# Side-chain changes in a minibinder against a DUF892 family protein

This site poses a problem of mixed chemistry. Its helices are rich in glutamate, with a few basic and nonpolar side chains interspersed, and a proline-containing loop lies beside them. A partner must compensate for the water it displaces from these largely polar surfaces. The target is a DUF892 family protein from Cyanophyceae, and the binder has 72 residues. All structures and binding outcomes here are computed predictions, not assay measurements.

Target sequence: MRPDRINQQRLIHLEEILEIEYEKLGEFQKELDLSASANANFELRQRIKREILPSIRKHEVEYGELLAKESEAFLISEPDAETAIIQVTQAVEHLESSPLDKYPDEMRQLLMDIREKLEDPGKTAAAKLKVALPVIPLIASYEMELDTEASIVRVWRGIKTLFSNKA

Starting binder: SNHHEHERRMAELARLLELLEEKLRNLGPGEEFLRRIVERRMKWVRKMKESGGYSDSSFRVAVKLVRRVLAQ

Co-folded model of the target and the binder:
Amino acid sequence: MRPDRINQQRLIHLEEILEIEYEKLGEFQKELDLSASANANFELRQRIKREILPSIRKHEVEYGELLAKESEAFLISEPDAETAIIQVTQAVEHLESSPLDKYPDEMRQLLMDIREKLEDPGKTAAAKLKVALPVIPLIASYEMELDTEASIVRVWRGIKTLFSNKA
Amino acid sequence: SNHHEHERRMAELARLLELLEEKLRNLGPGEEFLRRIVERRMKWVRKMKESGGYSDSSFRVAVKLVRRVLAQ
């Protein structure tokens, strides 16, 4: 095992930050469901869109980048990595079932990029997962802003659990 | 032996490709999404057959994904 205390401490801090941010998002969404005021609902949607979701995106992306840097320290089994690769592939294809003009250009490029990484016949599933880790949360961040089924977000949460057994 | 295992896997990929080709021919109008998925699986299988060094995990993943689309 190759310890990098700074990166590992940052991963723990990011987990704590994200837990708080997702709790805050849930509270704002609850308030939105309870509010009858059009003004209040607009304000709440703006806070979610402009403050909460961008902060979550920033931290999830940093988390994915750090996991990729530290991935050798996490001895992910090939069956777990294979399951993750299958889940990401199917979630990406589900997103691509919608018309492409629904998605920003940046999101479409990320979908193309991740497909190339996943379809490399020479790499192991663990090696594919390592190179995909910085990309998956970027796609998930766009998915959260589209107010659609959150299939990449759910897959990303599952992938993070493969790495959370190390503090 | 690795020689026999490789031959067996190549034969399986060829068989799956034939099944995908048949699936593609049998898709009708209104199945455009499934057509795109079948075409992607065919491209992936062809790439794997052309590769001299596909990994065990790539083979297993591809077979599972192909079988799932054939079942639709």

Each mutant is made from the running best, initially the starting design, and compared with it. Target residues are labelled as such; all others belong to the binder.

## V61S and L65M

With V61S and L65M, predicted affinity worsens sharply. In helix 3, V61 rests against target E82 and I86, and L65 against target I86, T89 and Q90. The mutant has no reliable bound model. Polar serine and flexible methionine may cover this partly nonpolar patch poorly, and the pair is discarded.

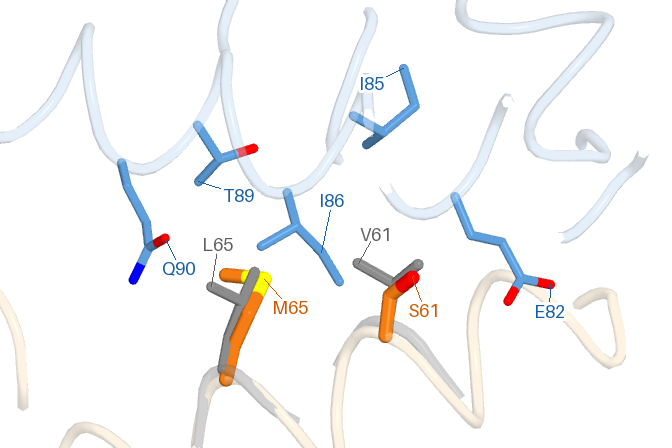
V61S and L65M overlaid on the earlier pose near target E82, I86, T89 and Q90, with old side chains gray, new ones orange and target residues blue. Here and below, any dashes link polar atoms that lie close in one sampled model; the text follows the consensus of the predictions, so the two can differ.

## S51D and Y54I

S51D and Y54I probably leave the binder binding less tightly. Position 51, in helix 2, only grazes target P121 in either form. Y54, in the following loop, packs against that proline, whereas isoleucine scarcely reaches it. Aromatic rings stack well on proline, so losing the ring is a plausible cause. Neither mutation is kept.

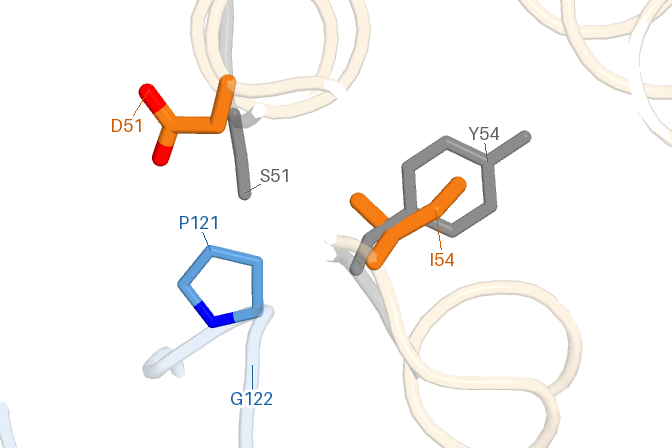
S51D and Y54I beside target P121 and G122.

## S57Y and V61F

The S57Y/V61F variant is dropped, with far worse predicted binding. S57, in helix 3, hydrogen-bonds to target E78 and the backbone of target A125, and both it and V61 touch target E82. No dependable pose emerges, perhaps because the rings crowd a close-fitting surface.

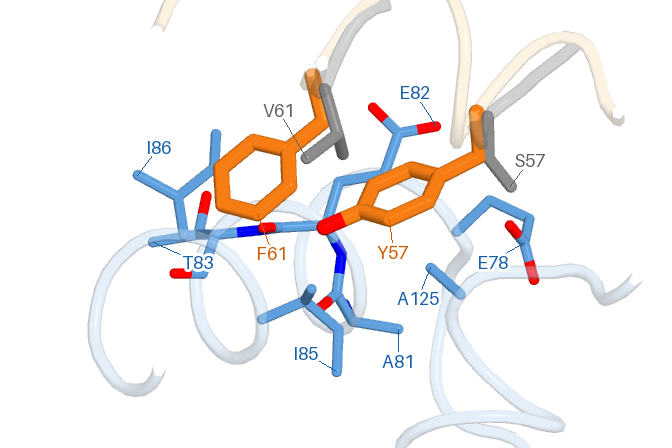
S57Y and V61F overlaid on the earlier pose near target E78, E82, I86 and A125.

## R36Q and R40G

Mutant R36Q/R40G shows greatly diminished predicted binding and is rejected. In helix 2, R36 is peripheral, but R40 forms a salt bridge with target E96 and lies against target R115 despite their like charges. Glycine removes that side chain and tends to destabilize helices, which may explain why the mutant cannot be placed reliably.

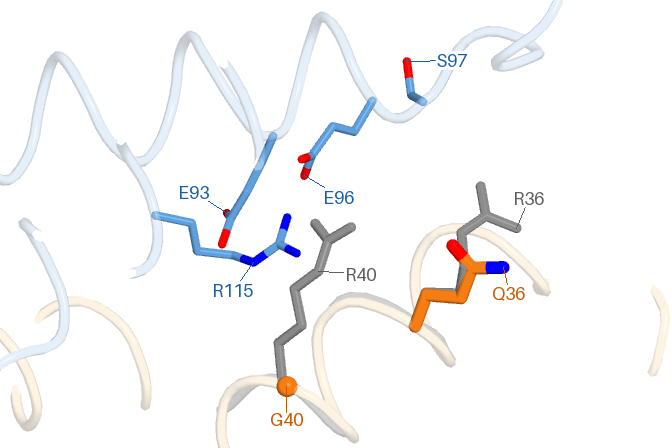
R36Q and R40G overlaid on the earlier pose near target E93, E96, S97 and R115.

## F33W and R68Q

With F33W and R68Q, predicted affinity improves, and this mutant becomes the running best. F33, in helix 2, lies against target E93 and S97, while W33 makes no persistent contact in this model. In helix 3, Q68 retains the arginine's hydrogen bond to target Q90. The contacts do not explain the gain.

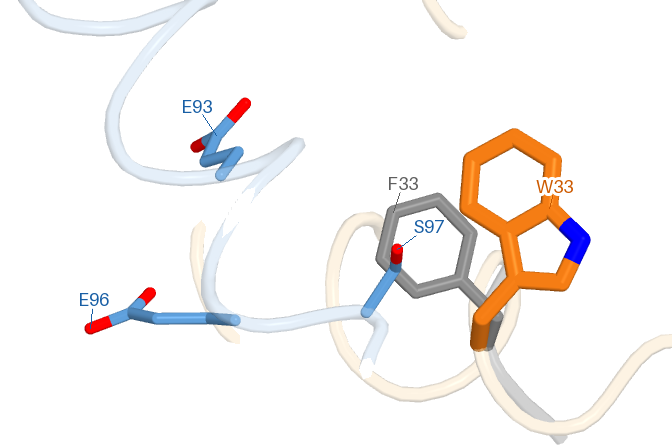
F33W beside target E93, E96 and S97.

## V61K and K64F

V61K and K64F probably leave the binder binding far less tightly, and are discarded. Both original helix 3 residues touch target I86. Lysine might pair with target E82, but it also puts a charge beside that isoleucine, and phenylalanine adds bulk. Without a reliable pose, the cause stays uncertain.

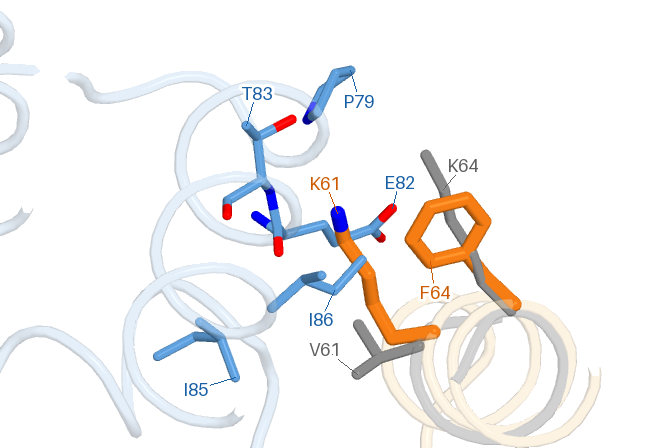
V61K and K64F overlaid on the earlier pose near target E82, I85 and I86.

## R40Y and S55T

The R40Y/S55T variant is dropped, with far worse predicted binding and no credible pose. Tyrosine cannot reproduce the salt bridge from R40 to target E96. In the binder's loop, S55 hydrogen-bonds to the backbone of target P121 and K123, and threonine adds a methyl group there. Either mutation could be responsible.

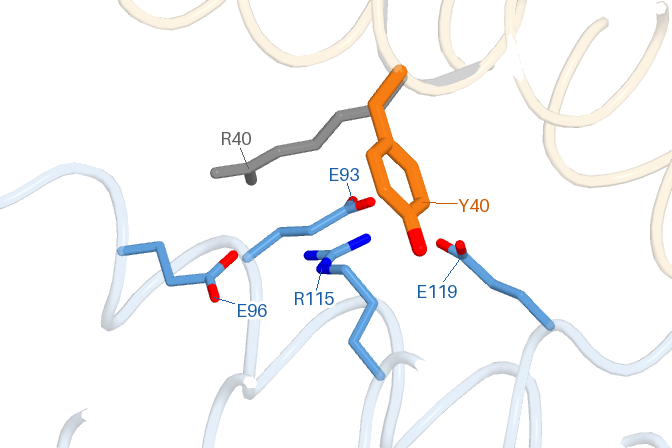
R40Y overlaid on the earlier pose near target E93, E96 and R115.

## S55T and Q68L

Mutant S55T/Q68L shows enhanced predicted binding and becomes the running best. T55 preserves the serine's hydrogen bonds and adds packing against target G122 and K123. L68 gives up the bond to target Q90, while R40 gains a salt bridge with target E93. The closer loop fit may contribute, and the tolerance of threonine implicates R40Y in the preceding loss.

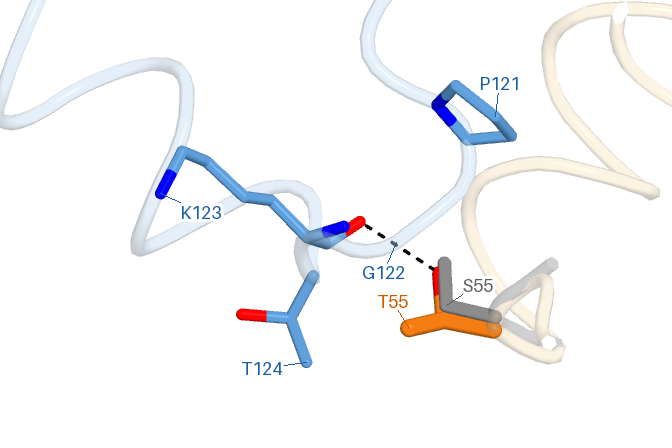
S55T beside target P121, G122, K123 and T124.

## K47R and R60K

With K47R and R60K, predicted affinity is about maintained, so the running best stands. In helix 2, R47 still touches target P121 and adds a hydrogen bond to the backbone of target E119. In helix 3, the shorter K60 loses the arginine's salt bridge with target E82. These effects may cancel.

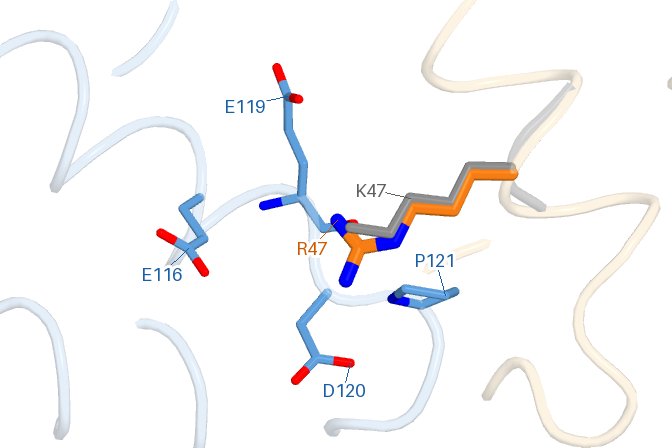
K47R beside target E119, D120 and P121.

## S57D and L65I

S57D and L65I probably leave the binder binding far less tightly, and are rejected. I65 meets target I86 and T89, as leucine does. D57 retains the bond to the backbone of target A125, but replaces the bond to target E78 with a negative charge near target E78 and E82. Repulsion is the likeliest explanation.

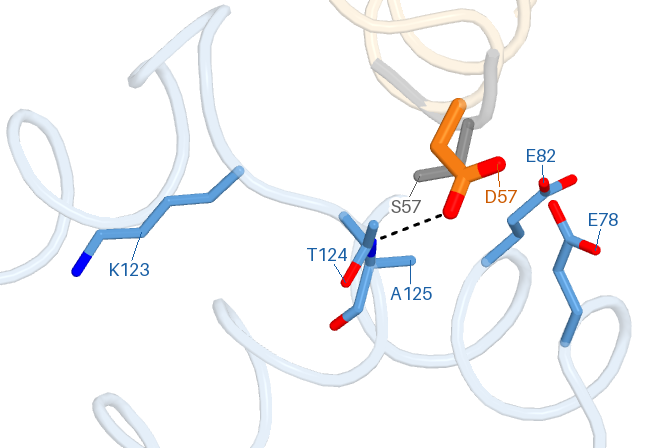
S57D beside target E78, E82, T124 and A125.

## R40F and S57V

The R40F/S57V variant is dropped, with far worse predicted binding and no settled pose. Phenylalanine cannot form the salt bridges from R40 to target E93 and E96, and valine lacks the hydroxyl that S57 offers target E78. Both mutations put nonpolar groups where acids probably need polar partners.

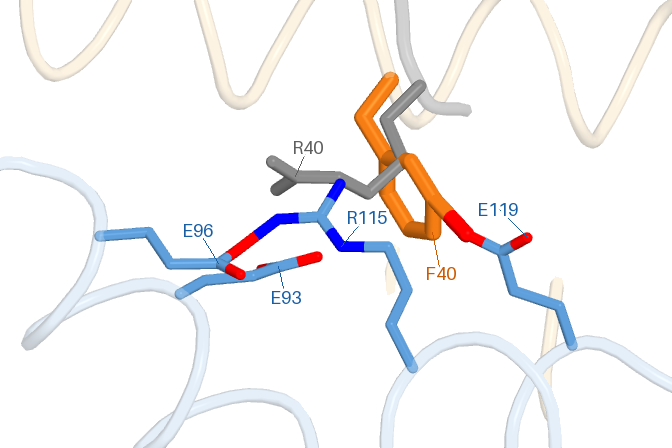
R40F beside target E93, E96 and R115.

## Y54K and T55A

Mutant Y54K/T55A shows diminished predicted binding and is not kept. K54 largely loses the tyrosine's contact with target P121. A55 touches only target T124, giving up the threonine's hydrogen bonds, and S58 loses its bond to the backbone of target K123. The two loops appear to fit together more loosely.

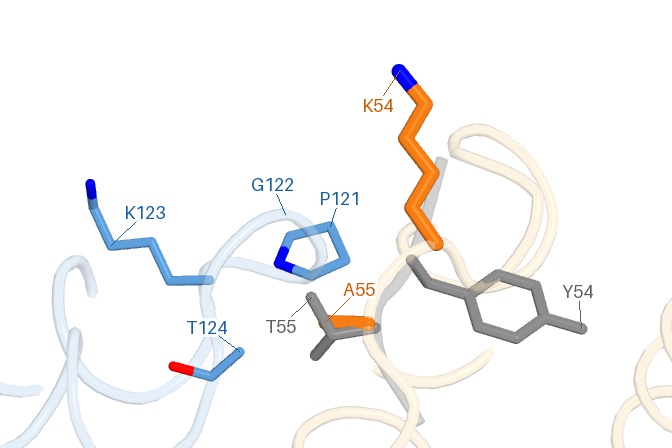
Y54K and T55A beside target P121, G122, K123 and T124.

## R40W and S58R

With R40W and S58R, predicted affinity worsens sharply, and the pair is discarded. S58, in helix 3, hydrogen-bonds to the target loop's backbone and to target K128. Arginine would bring a like charge near that lysine, while tryptophan removes the salt bridges at position 40. No reliable pose is available to test either explanation.

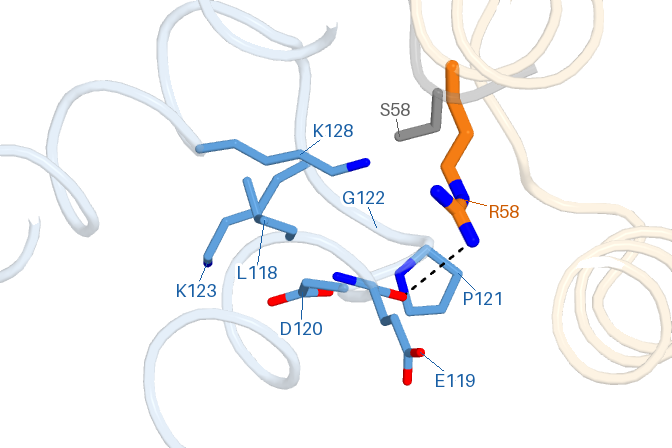
S58R beside target D120, P121, K123 and K128.

## R9Q and W44M

R9Q and W44M probably leave the binder binding more tightly, and this mutant becomes the running best. Position 9, in helix 1, makes no lasting target contact in either form. In helix 2, W44 rests on target E119, a contact that methionine loses. S57 gains a hydrogen bond to target E82, but S58 loses one to target D120, so the contacts offer no clear explanation.

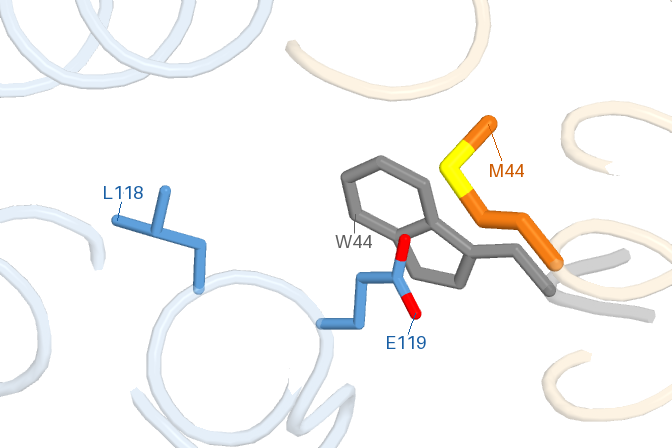
W44M beside target L118 and E119.

## W33N and V61W

The W33N/V61W variant is dropped, with far worse predicted binding. In the running best, W33 now covers target E93, E96 and S97, whereas asparagine reaches only the serine. W61 trades the valine's contact with target E82 for target I85, I86, L118 and E119. Lost coverage at position 33 or awkward bulk at 61 may outweigh this broader packing.

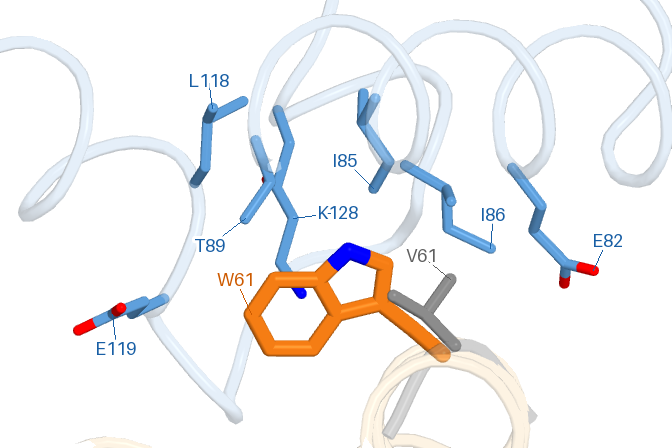
V61W beside target E82, I85, I86, L118 and E119.

## R40A and L65A

Mutant R40A/L65A shows greatly diminished predicted binding and is rejected. A40 loses the salt bridge with target E96, and A65 no longer reaches target I86 or T89. Alanine suits helices, so missing side-chain contacts are a likelier cause than a weakened fold.

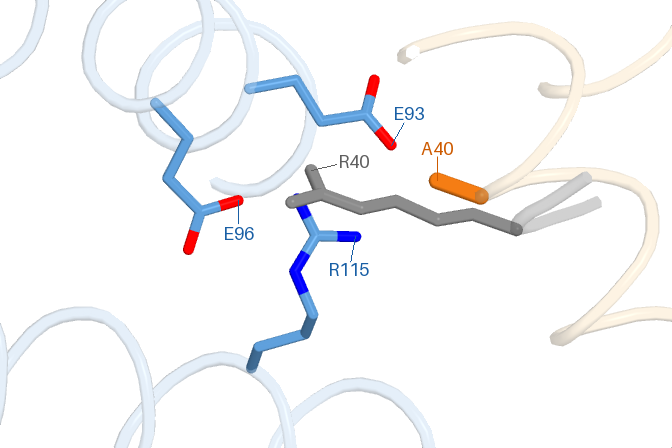
R40A beside target E93, E96 and R115.

## I37V and S58H

With I37V and S58H, predicted affinity is essentially maintained, and the running best stays. In helix 2, V37 touches target E93, as isoleucine does. H58 loses the serine's bonds to the target backbone, but keeps the bond to target K128 and packs against target E119 and P121, which may compensate.

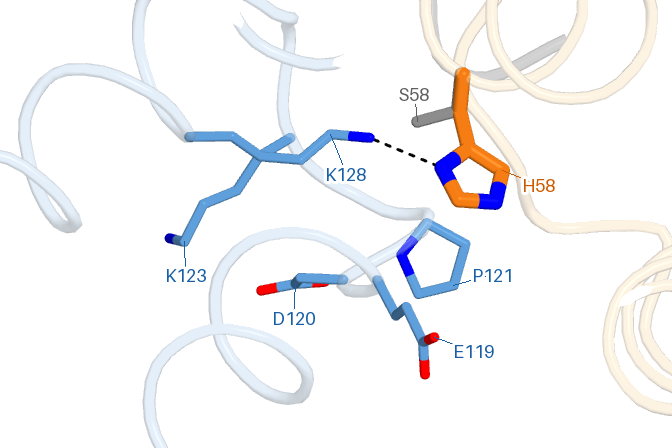
S58H beside target E119, P121 and K128.

## K47Y and L65V

K47Y and L65V probably leave the binder binding less tightly, and are not kept. Y47 still meets target P121, and V65 still meets target I86 and T89. These unchanged partners do not explain the loss, although valine is smaller than leucine and less favorable in a helix.

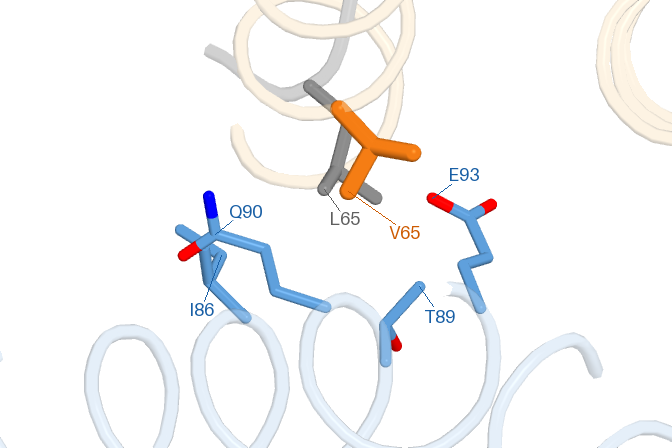
L65V beside target I86, T89 and Q90.

## M48Q and S58A

The M48Q/S58A variant is dropped, with far worse predicted binding. In helix 2, M48 brushes target P121, while glutamine makes no steady contact. A58 lacks the hydroxyl for bonding to the target loop and target K128. The binder adopts a different pose, with A58 just reaching target D105 and Q109, which suggests a lost anchor.

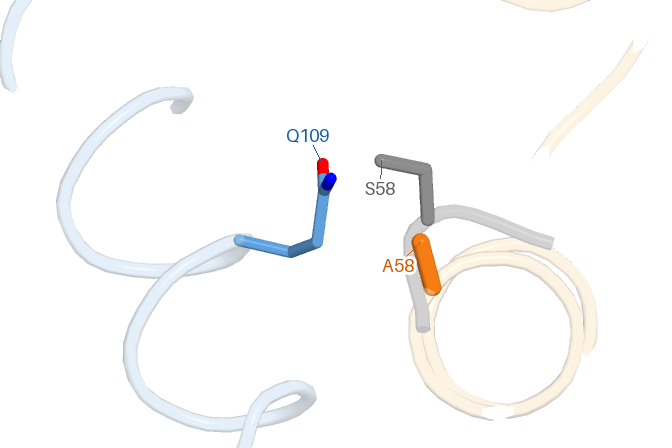
S58A near target Q109, with the earlier binder overlaid on the new pose.

## The final design

The best design overall carries R9Q, F33W, W44M, S55T and R68L, the last reached through glutamine. Its predicted binding is far better than that of the starting design, and its interface is modelled with confidence.

Final binder: SNHHEHERQMAELARLLELLEEKLRNLGPGEEWLRRIVERRMKMVRKMKESGGYTDSSFRVAVKLVRLVLAQ

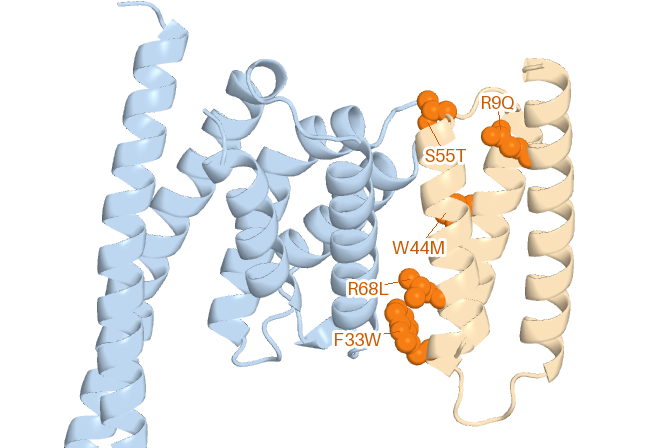
The final complex, with the target pale blue, the binder pale orange and side chains that differ from the start as orange spheres.

## What the predictions favor

Because mutations are made in pairs, individual preferences are inferences. On helix 2, the predictions favor arginine at position 40, paired with target E96, and every mutant that replaces it fares far worse. R41 pairs with target E93, with a large aromatic residue at 33 and a branched nonpolar one at 37 packing alongside.

Against the target loop, they favor tyrosine at 54 on target P121, threonine at 55 along the backbone, and a long basic side chain at 47. Position 58 suits a hydrogen-bonding partner for target K128, either serine or histidine.

On helix 3, they favor serine at 57 and arginine at 60 facing the acidic patch of target E78 and E82, compact valine at 61, and leucine at 65 over target I86 and T89. The changes to avoid are removing the charge at 40, placing acidic or nonpolar groups at 57, using alanine or arginine at 58, putting polar or aromatic residues at 61, and shortening the side chain at 65.